The target is ribosome-binding factor A from an unclassified Candidatus Omnitrophota bacterium, possibly just one domain of it. The site spans a helix, the loop and strand that follow it, and a second helix near the C-terminus. The binder is a nanobody, numbered sequentially along its chain rather than by an antibody convention.

Target: MQGKRIERVATLVKHELGEALTKRLRDPRIGFVTVTEVKLSDDLKYAQVFYSVLGTDEEKQNTAKGLKKARGFLQHELAIALKLRLTPHLTFVLDSSLDQGMKIDRILKSIHEENTVEKQCLIP

Starting nanobody: QVQLQESGGGSVQAGGSLRLSCVASGSDFSSYVMDWYRQAPGKQRELVAGINPDGRTGYGDFVKGRFTISRDNAKNTVYLQMDSLKPEDTAVYYCAARDFPGSPSDYRYWGHGTQVTVSS

Backbone model:
Amino acid sequence: MQGKRIERVATLVKHELGEALTKRLRDPRIGFVTVTEVKLSDDLKYAQVFYSVLGTDEEKQNTAKGLKKARGFLQHELAIALKLRLTPHLTFVLDSSLDQGMKIDRILKSIHEENTVEKQCLIP
Amino acid sequence: QVQLQESGGGSVQAGGSLRLSCVASGSDFSSYVMDWYRQAPGKQRELVAGINPDGRTGYGDFVKGRFTISRDNAKNTVYLQMDSLKPEDTAVYYCAARDFPGSPSDYRYWGHGTQVTVSS
């Protein structure tokens, strides 16, 4: 069941990083960021955080610098929110393709296929 | 959980301006990331602008300073001020709200859309 635990933790990390980046982090170098995917190592010690930035190439470059400097803050936020014994080390990877409509359409279609009836949102 | 209703669309000549509004009802508006998307016939939907709960904004490259997103948390409303409109801006504009990106069970909430038509 390690694969399902990894996926569950990755989803929680994605959620919590999105929260921190949009509500709590106050670094002017960081632009309009969305966390698009989190990939965890099998031992949960490392996380690749894929993100997108809505903006110019300069804003993307500045965001990358800001995220690198904010790594410790973000790891601290994860440790508190998820109550993990070991917080994964974060590496940020720009994903220029995932903030486009195609990614969003795939997510909507997956939810629609699974939850085609009366529910307003999916409850697992 | 969140219901979104856009208004302010219409027809305008190139170079003109429109202000779109999106009123949210239901859940706590101030905690959402609010986005404007647009979709022209035969094209993929594209993100136009977004605004975080902390007020931070982003714009697609094609905007080139012509649009301004803002929010009024007291009125549960997000706005898109569109200036210097071009025929290429013709599309249905959608308001969207998201709490955060996440699992397949965490999806964006969408409005019904408002048509913007820019004639040359």
């Amino acid at each position: 069941m390690q694969g399902k635990r990894i996926e569950r933790v990755a989803t929680l990390v994605k959620h919590e990083l999105g929260e921190a980046l949009t509500k709590r982090l106050r670094d002017p170098r960081i632009g309009f960021v969305t966390v698009t995917e989190v990939k965890l190592s099998d031992d949960l010690k490392y996380a690749q955080v894929f993100y997108s930035v809505l903006g110019t190439d300069e804003e993307k470059q500045n965001t990358a610098k800001g995220l690198k400097k904010a790594r410790g803050f973000l790891q601290h936020e994860l440790a508190i929110a998820l109550k993990l014994r070991l917080t994964p080390h974060l590496t940020f990877v720009l994903d220029s393709s995932l903030d486009q409509g195609m990614k969003i359409d795939r997510i909507l279609k997956s939810i629609h296929e699974e939850n085609t009836v009366e529910k307003q949102c999916l409850i697992p | 959980q969140v219901q979104l209703q856009e208004s302010g669309g219409g027809s305008v000549q190139a170079g003109g301006s429109l202000r779109l509004s999106c009123v949210a009802s239901g859940s706590d508006f101030s905690s959402y990331v609010m986005d404007w998307y647009r979709q022209a016939p035969g094209k993929q939907r594209e993100l136009v602008a977004g605004i975080n709960p902390d007020g931070r904004t982003g714009y697609g490259d094609f905007v080139k300073g012509r649009f301004t997103i803002s929010r009024d948390n007291a009125k549960n409303t997000v706005y898109l001020q569109m200036d210097s409109l071009k025929p290429e801006d013709t599309a249905v504009y959608y308001c969207a709200a998201r709490d955060f990106p996440g699992s397949p069970s965490d999806y964006r909430y969408w409005g019904h859309g408002t048509q913007v038509t820019v004639s040359s």

All structures and outcomes here come from calculation, not measurement. Each variant is compared with its parent, the best design so far. Mutations are always in the nanobody.

## Variant 1: position 52

The first mutation takes asparagine 52 to threonine in CDR2, where Asn52 packs against the target's Thr22 and Phe32. The result is a predicted loss. Thr52 keeps only Phe32, the pose shifts, and nanobody Arg56 loses its hydrogen bonds to the backbone of target Leu25 and Ile30. The shorter, branched side chain probably cannot bridge helix and loop.

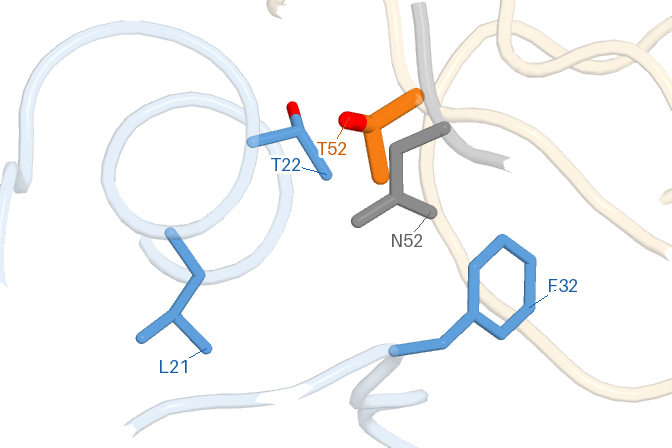
Asparagine 52 (gray, old) to threonine (orange, new), with target Leu21, Thr22 and Phe32 in blue. Throughout, dashed lines are the polar contacts of just the one model drawn; only those that persist from model to model count as bonds in the text.

## Variant 2: position 108

Arg108 in CDR3 has no lasting target contact. Mutating arginine 108 to leucine is predicted to be tolerated. Leu108 rests against target Ile107, while nanobody Arg56 drops its bond to target Ile30, changes that may offset each other.

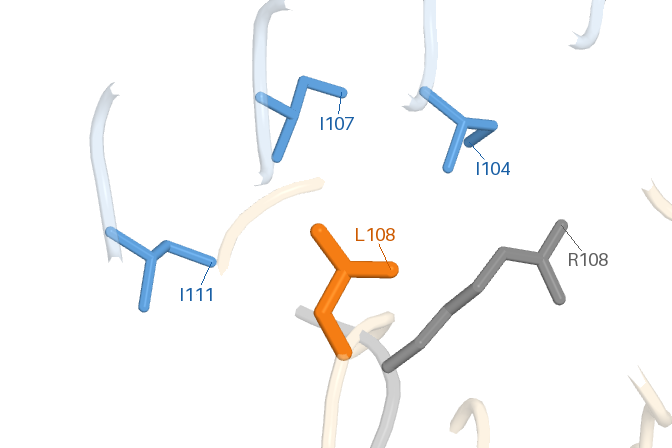
Arginine 108 to leucine, near target Ile104, Ile107 and Ile111.

## Variant 3: positions 58 and 107

Glycine 58 to alanine is paired with tyrosine 107 to asparagine. Gly58 grazes target Phe32 and Leu54, and Tyr107 lies against target Gln120. The calculation strongly disfavors the pair and finds no reliable pose. Crowding at 58 is plausible, but either mutation could be responsible.

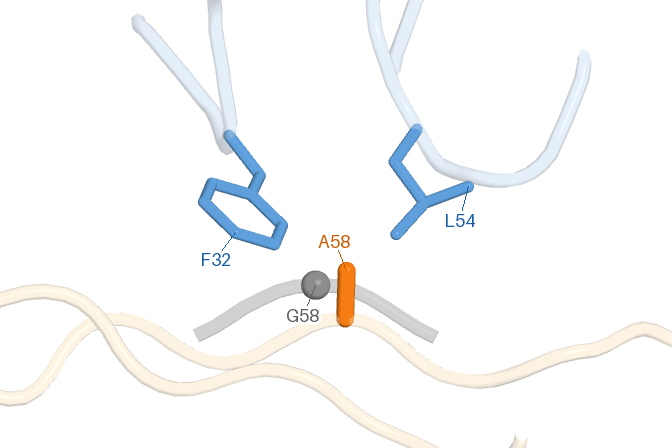
Glycine 58 to alanine, with target Phe32 and Leu54.

## Variant 4: position 107

Tyrosine 107 to tryptophan enlarges the ring that meets target Gln120. Predicted affinity hardly changes. In a shifted pose, Trp107 only brushes target Ser110, and nanobody Phe100 leaves target His15. The larger ring apparently finds no pocket to fill.

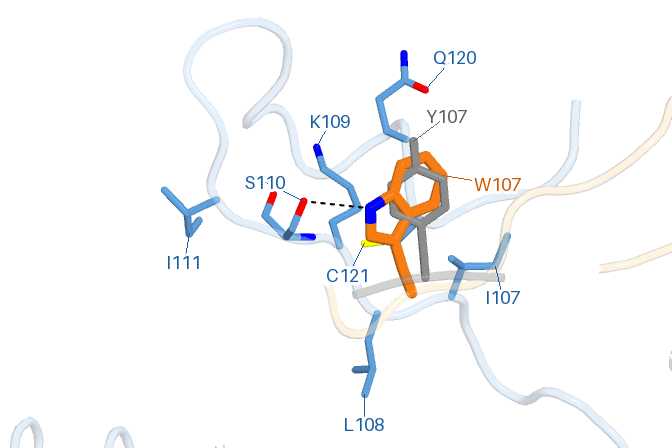
Tyrosine 107 to tryptophan, with target residues including Ser110 and Gln120.

## Variant 5: position 108

Arginine 108 to isoleucine again replaces a side chain with no regular partner. The calculation is indifferent. Ile108 finds no partner either, and new framework contacts with target Met102 and Ile104 bring no evident benefit.

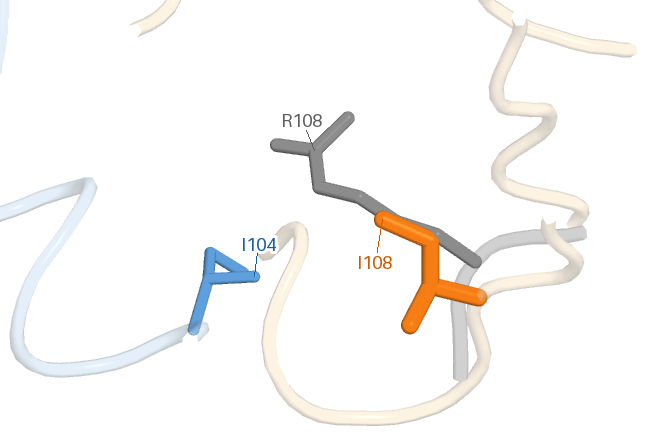
Arginine 108 to isoleucine, near target Ile104.

## Variant 6: positions 35 and 50

This variant combines aspartate 35 to leucine in CDR1 with glycine 50 to tyrosine in CDR2. Both original residues skim target Phe32, and Gly50 also skims target Leu54. A large loss is predicted, with no trustworthy pose. Tyrosine may be too bulky here, though its effect cannot be separated from the leucine's.

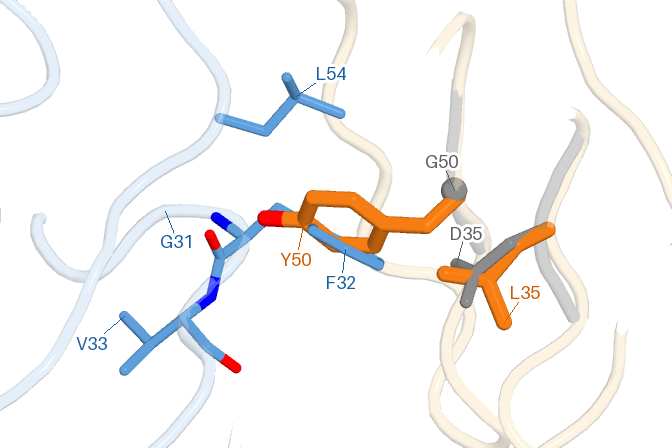
Glycine 50 to tyrosine and aspartate 35 to leucine, overlaid on the parent's pose with target Gly31, Phe32, Val33 and Leu54.

## Variant 7: position 54

Aspartate 54 to isoleucine removes a CDR2 salt bridge with target Arg26. It is expected to enhance affinity, and this variant becomes the parent. Ile54 packs against target Thr22, Lys23 and Arg26. As the pose adjusts, nanobody Arg56 gains contacts with target Asp27 and Phe32. Lysine and arginine have long nonpolar stems, and covering them may be worth more than an exposed charge pair.

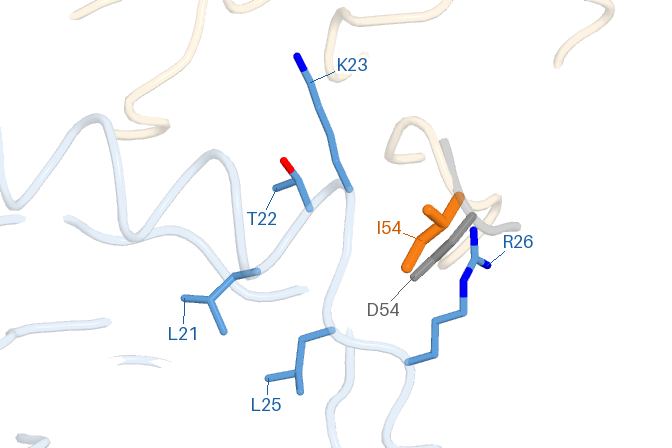
Aspartate 54 to isoleucine, with target Thr22, Lys23 and Arg26.

## Variant 8: position 52

In the new parent, Asn52 packs only against target Thr22. Asparagine 52 to histidine gives a predicted gain and is carried forward. With another shift in pose, His52 contacts target Thr22, Phe32 and Val33 and hydrogen-bonds to the Val33 backbone. Its ring probably suits this spot by offering both a flat packing surface and a polar nitrogen.

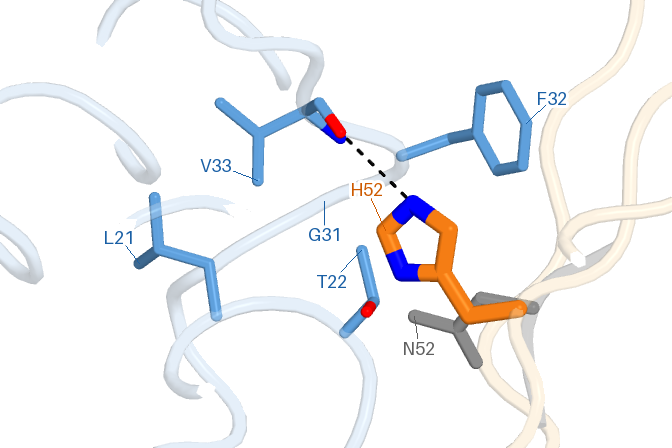
Asparagine 52 to histidine, with target Thr22, Phe32 and Val33.

## Variant 9: position 104

Proline 104 to alanine alters a CDR3 residue with no consistent target contact. It is predicted to be neutral. Ala104 brushes target Thr34 through Thr36. Nanobody Gly102 gains a backbone hydrogen bond with target Val35, while nanobody Asp106 loses a salt bridge with target Lys14, perhaps an even trade.

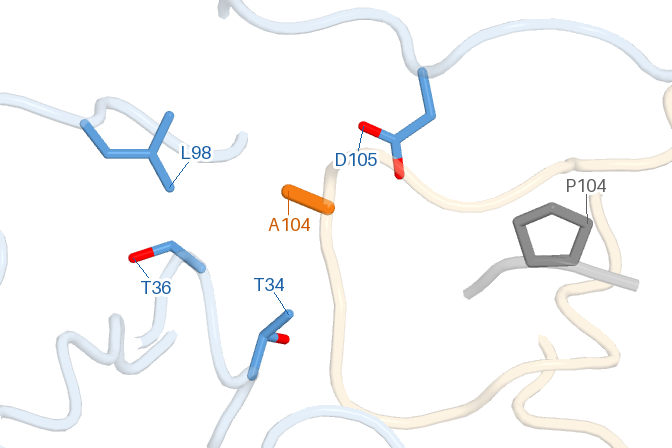
Proline 104 to alanine, with the parent overlaid on the new pose near target Thr34 and Thr36.

## Variant 10: position 108

Arginine 108 to isoleucine returns, now that Arg108 forms a salt bridge with target Asp105. Again, little change in affinity is expected. Ile108 only grazes target Ile111, suggesting that the bridge contributes little.

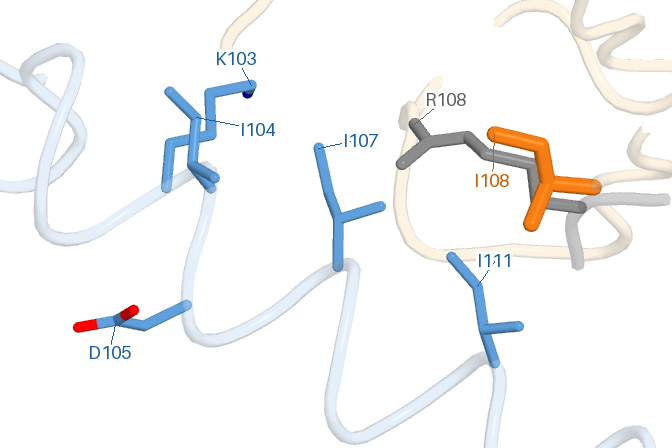
Arginine 108 to isoleucine, with target Asp105, Ile107 and Ile111.

## Variant 11: positions 50 and 109

Glycine 50 to serine accompanies tyrosine 109 to glutamine. Gly50 lightly touches target Phe32 and Leu54, while Tyr109 in CDR3 rests on target Gln120. Together they are predicted to be highly damaging. Gln109 has no stable contact. Ser50 presses on Phe32, the pose moves, and nanobody Val33 and Arg56 both lose that ring. Serine may be wedging the surfaces apart, although it is not tested alone.

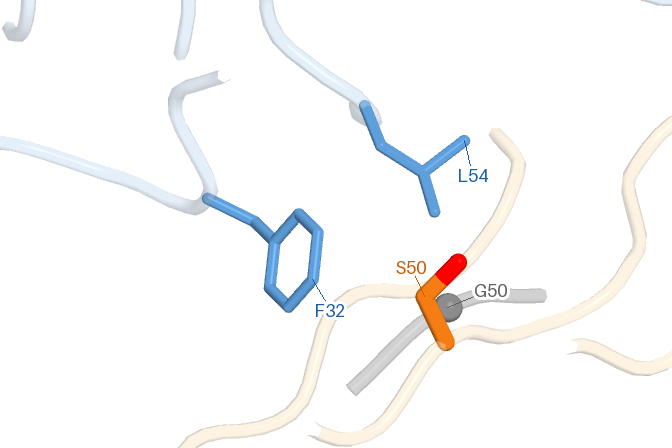
Glycine 50 to serine, with target Phe32 and Leu54.

## Variant 12: position 109

Tyrosine 109 to lysine replaces the same ring on target Gln120. The calculation tolerates it, although Lys109 holds no contact. The ring therefore seems dispensable, which points toward Ser50 in the previous variant without proving it.

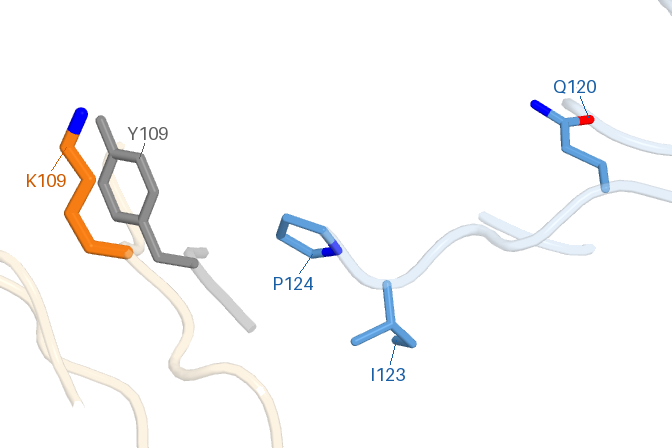
Tyrosine 109 to lysine, near target Gln120, Ile123 and Pro124.

## Variant 13: position 58

Glycine 58 to arginine places a long, charged side chain where glycine skims target Phe32 and Leu54. This is expected to reduce affinity sharply, and no dependable pose emerges. There is probably too little room beside these hydrophobic residues, and burying a charge would add to the cost.

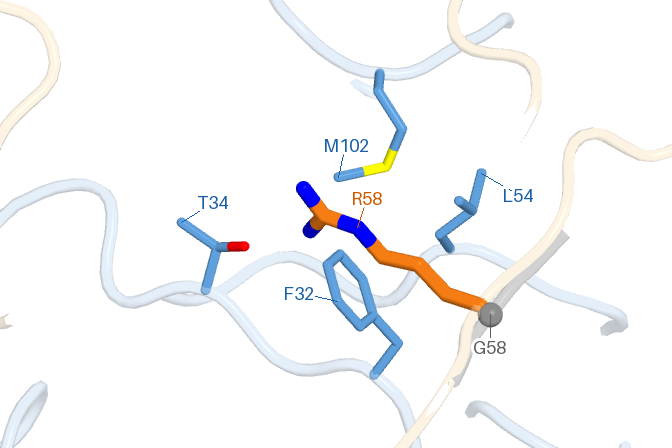
Glycine 58 to arginine, overlaid on the parent's pose with target Phe32, Thr34, Leu54 and Met102.

## Variant 14: position 107

Tyrosine 107 to phenylalanine removes the hydroxyl from a residue that now just reaches target Pro124. The prediction is essentially unchanged. Phe107 makes no persistent contact, consistent with a peripheral position.

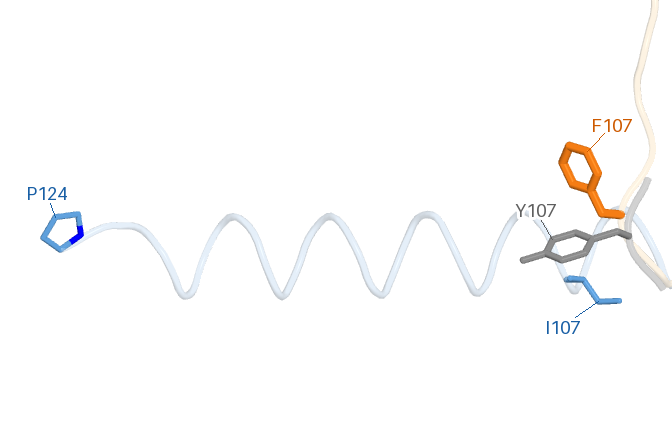
Tyrosine 107 to phenylalanine, near target Ile107 and Pro124.

## Variant 15: position 52

Histidine 52 to leucine replaces the ring that packs against target Thr22, Phe32 and Val33 and bonds to the Val33 backbone. A large predicted loss follows. Leu52 still touches Thr22 and Phe32 but cannot form that hydrogen bond, and in the shifted pose nanobody Val33 loses target Thr22. As with threonine, the fit seems poor, and hydrophobic bulk alone does not appear sufficient.

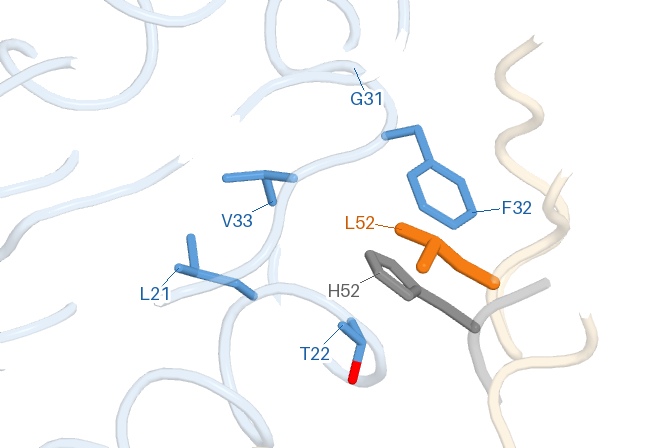
Histidine 52 to leucine, with target Thr22, Phe32 and Val33.

## Variant 16: positions 51 and 99

Isoleucine 51 to asparagine in CDR2 comes with aspartate 99 to proline in CDR3. Ile51 grazes target Phe32, and Asp99 has no steady partner. The pair is predicted to be advantageous, and both mutations enter the parent. Asn51 still grazes Phe32, while Pro99 brushes target Glu19 and Lys23. Nanobody Ile54 reaches target Leu25, and nanobody Ser103 gains a backbone hydrogen bond to target Lys14 as Asp106 loses its bridge to that lysine. Proline may stiffen CDR3, but these contacts do not establish which mutation helps.

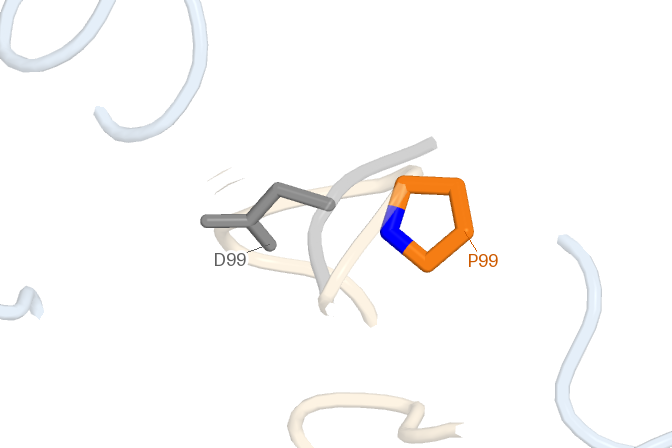
Aspartate 99 to proline, with the parent overlaid on the new pose and no target residue close enough to draw.

## Variant 17: positions 33 and 108

Valine 33 to isoleucine in CDR1 is combined with arginine 108 to proline. Val33 packs against target Thr22 and Phe32, while Arg108 lightly touches target Ile107. The calculation disfavors this variant. Ile33 keeps both contacts and Pro108 has none. Nanobody Pro101 loses target Thr22, and Ser103 loses its bond to target Lys14. Either extra bulk at 33 or a constrained backbone at 108 could displace CDR3.

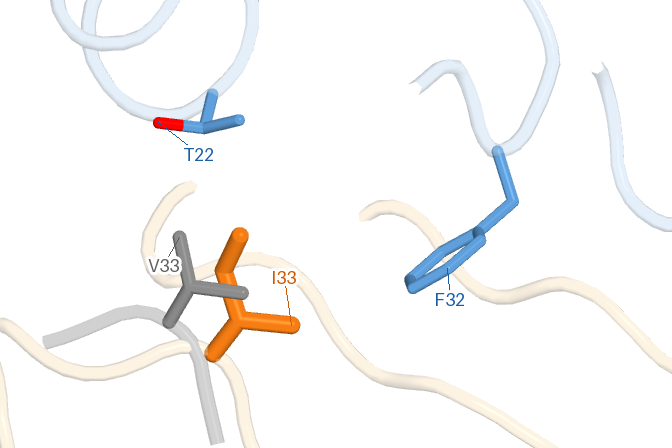
Valine 33 to isoleucine, with target Thr22 and Phe32.

## What the target asks of a binder

The best design is variant 16, which carries Asn51, His52, Ile54 and Pro99. Its modelled interface is confident, and it shows a large predicted gain over the start.

Final nanobody: QVQLQESGGGSVQAGGSLRLSCVASGSDFSSYVMDWYRQAPGKQRELVAGNHPIGRTGYGDFVKGRFTISRDNAKNTVYLQMDSLKPEDTAVYYCAARPFPGSPSDYRYWGHGTQVTVSS

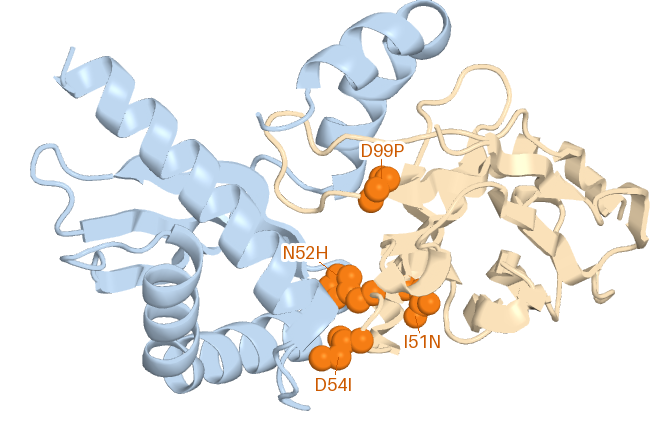
The final complex, with the target pale blue, the nanobody pale orange and the mutated side chains as orange spheres.

The predictions favor a close fit around target Thr22 and Phe32, carried mainly by CDR2 with help from nanobody Val33. Position 52 does best with histidine, which both packs and bonds to the target's Val33 backbone. At 54, hydrophobic isoleucine along target Thr22 through Arg26 is preferred to an acidic partner for Arg26. Nanobody Pro53 covers target Thr22 and Lys23, and Arg56 bonds to the backbone of target Leu21, Leu25 and Ile30, though neither is varied. CDR3 adds packing through Pro101 and backbone bonds to target Lys14. Asn51 and Pro99 are supported only as a pair.

The calculations argue against threonine or leucine at 52 and against enlarging Gly50 or Gly58, although only arginine at 58 is tested alone. Single mutations at 104, 107, 108 and 109 make little predicted difference, so they offer less promise than the fit around the target's Thr22 and Phe32.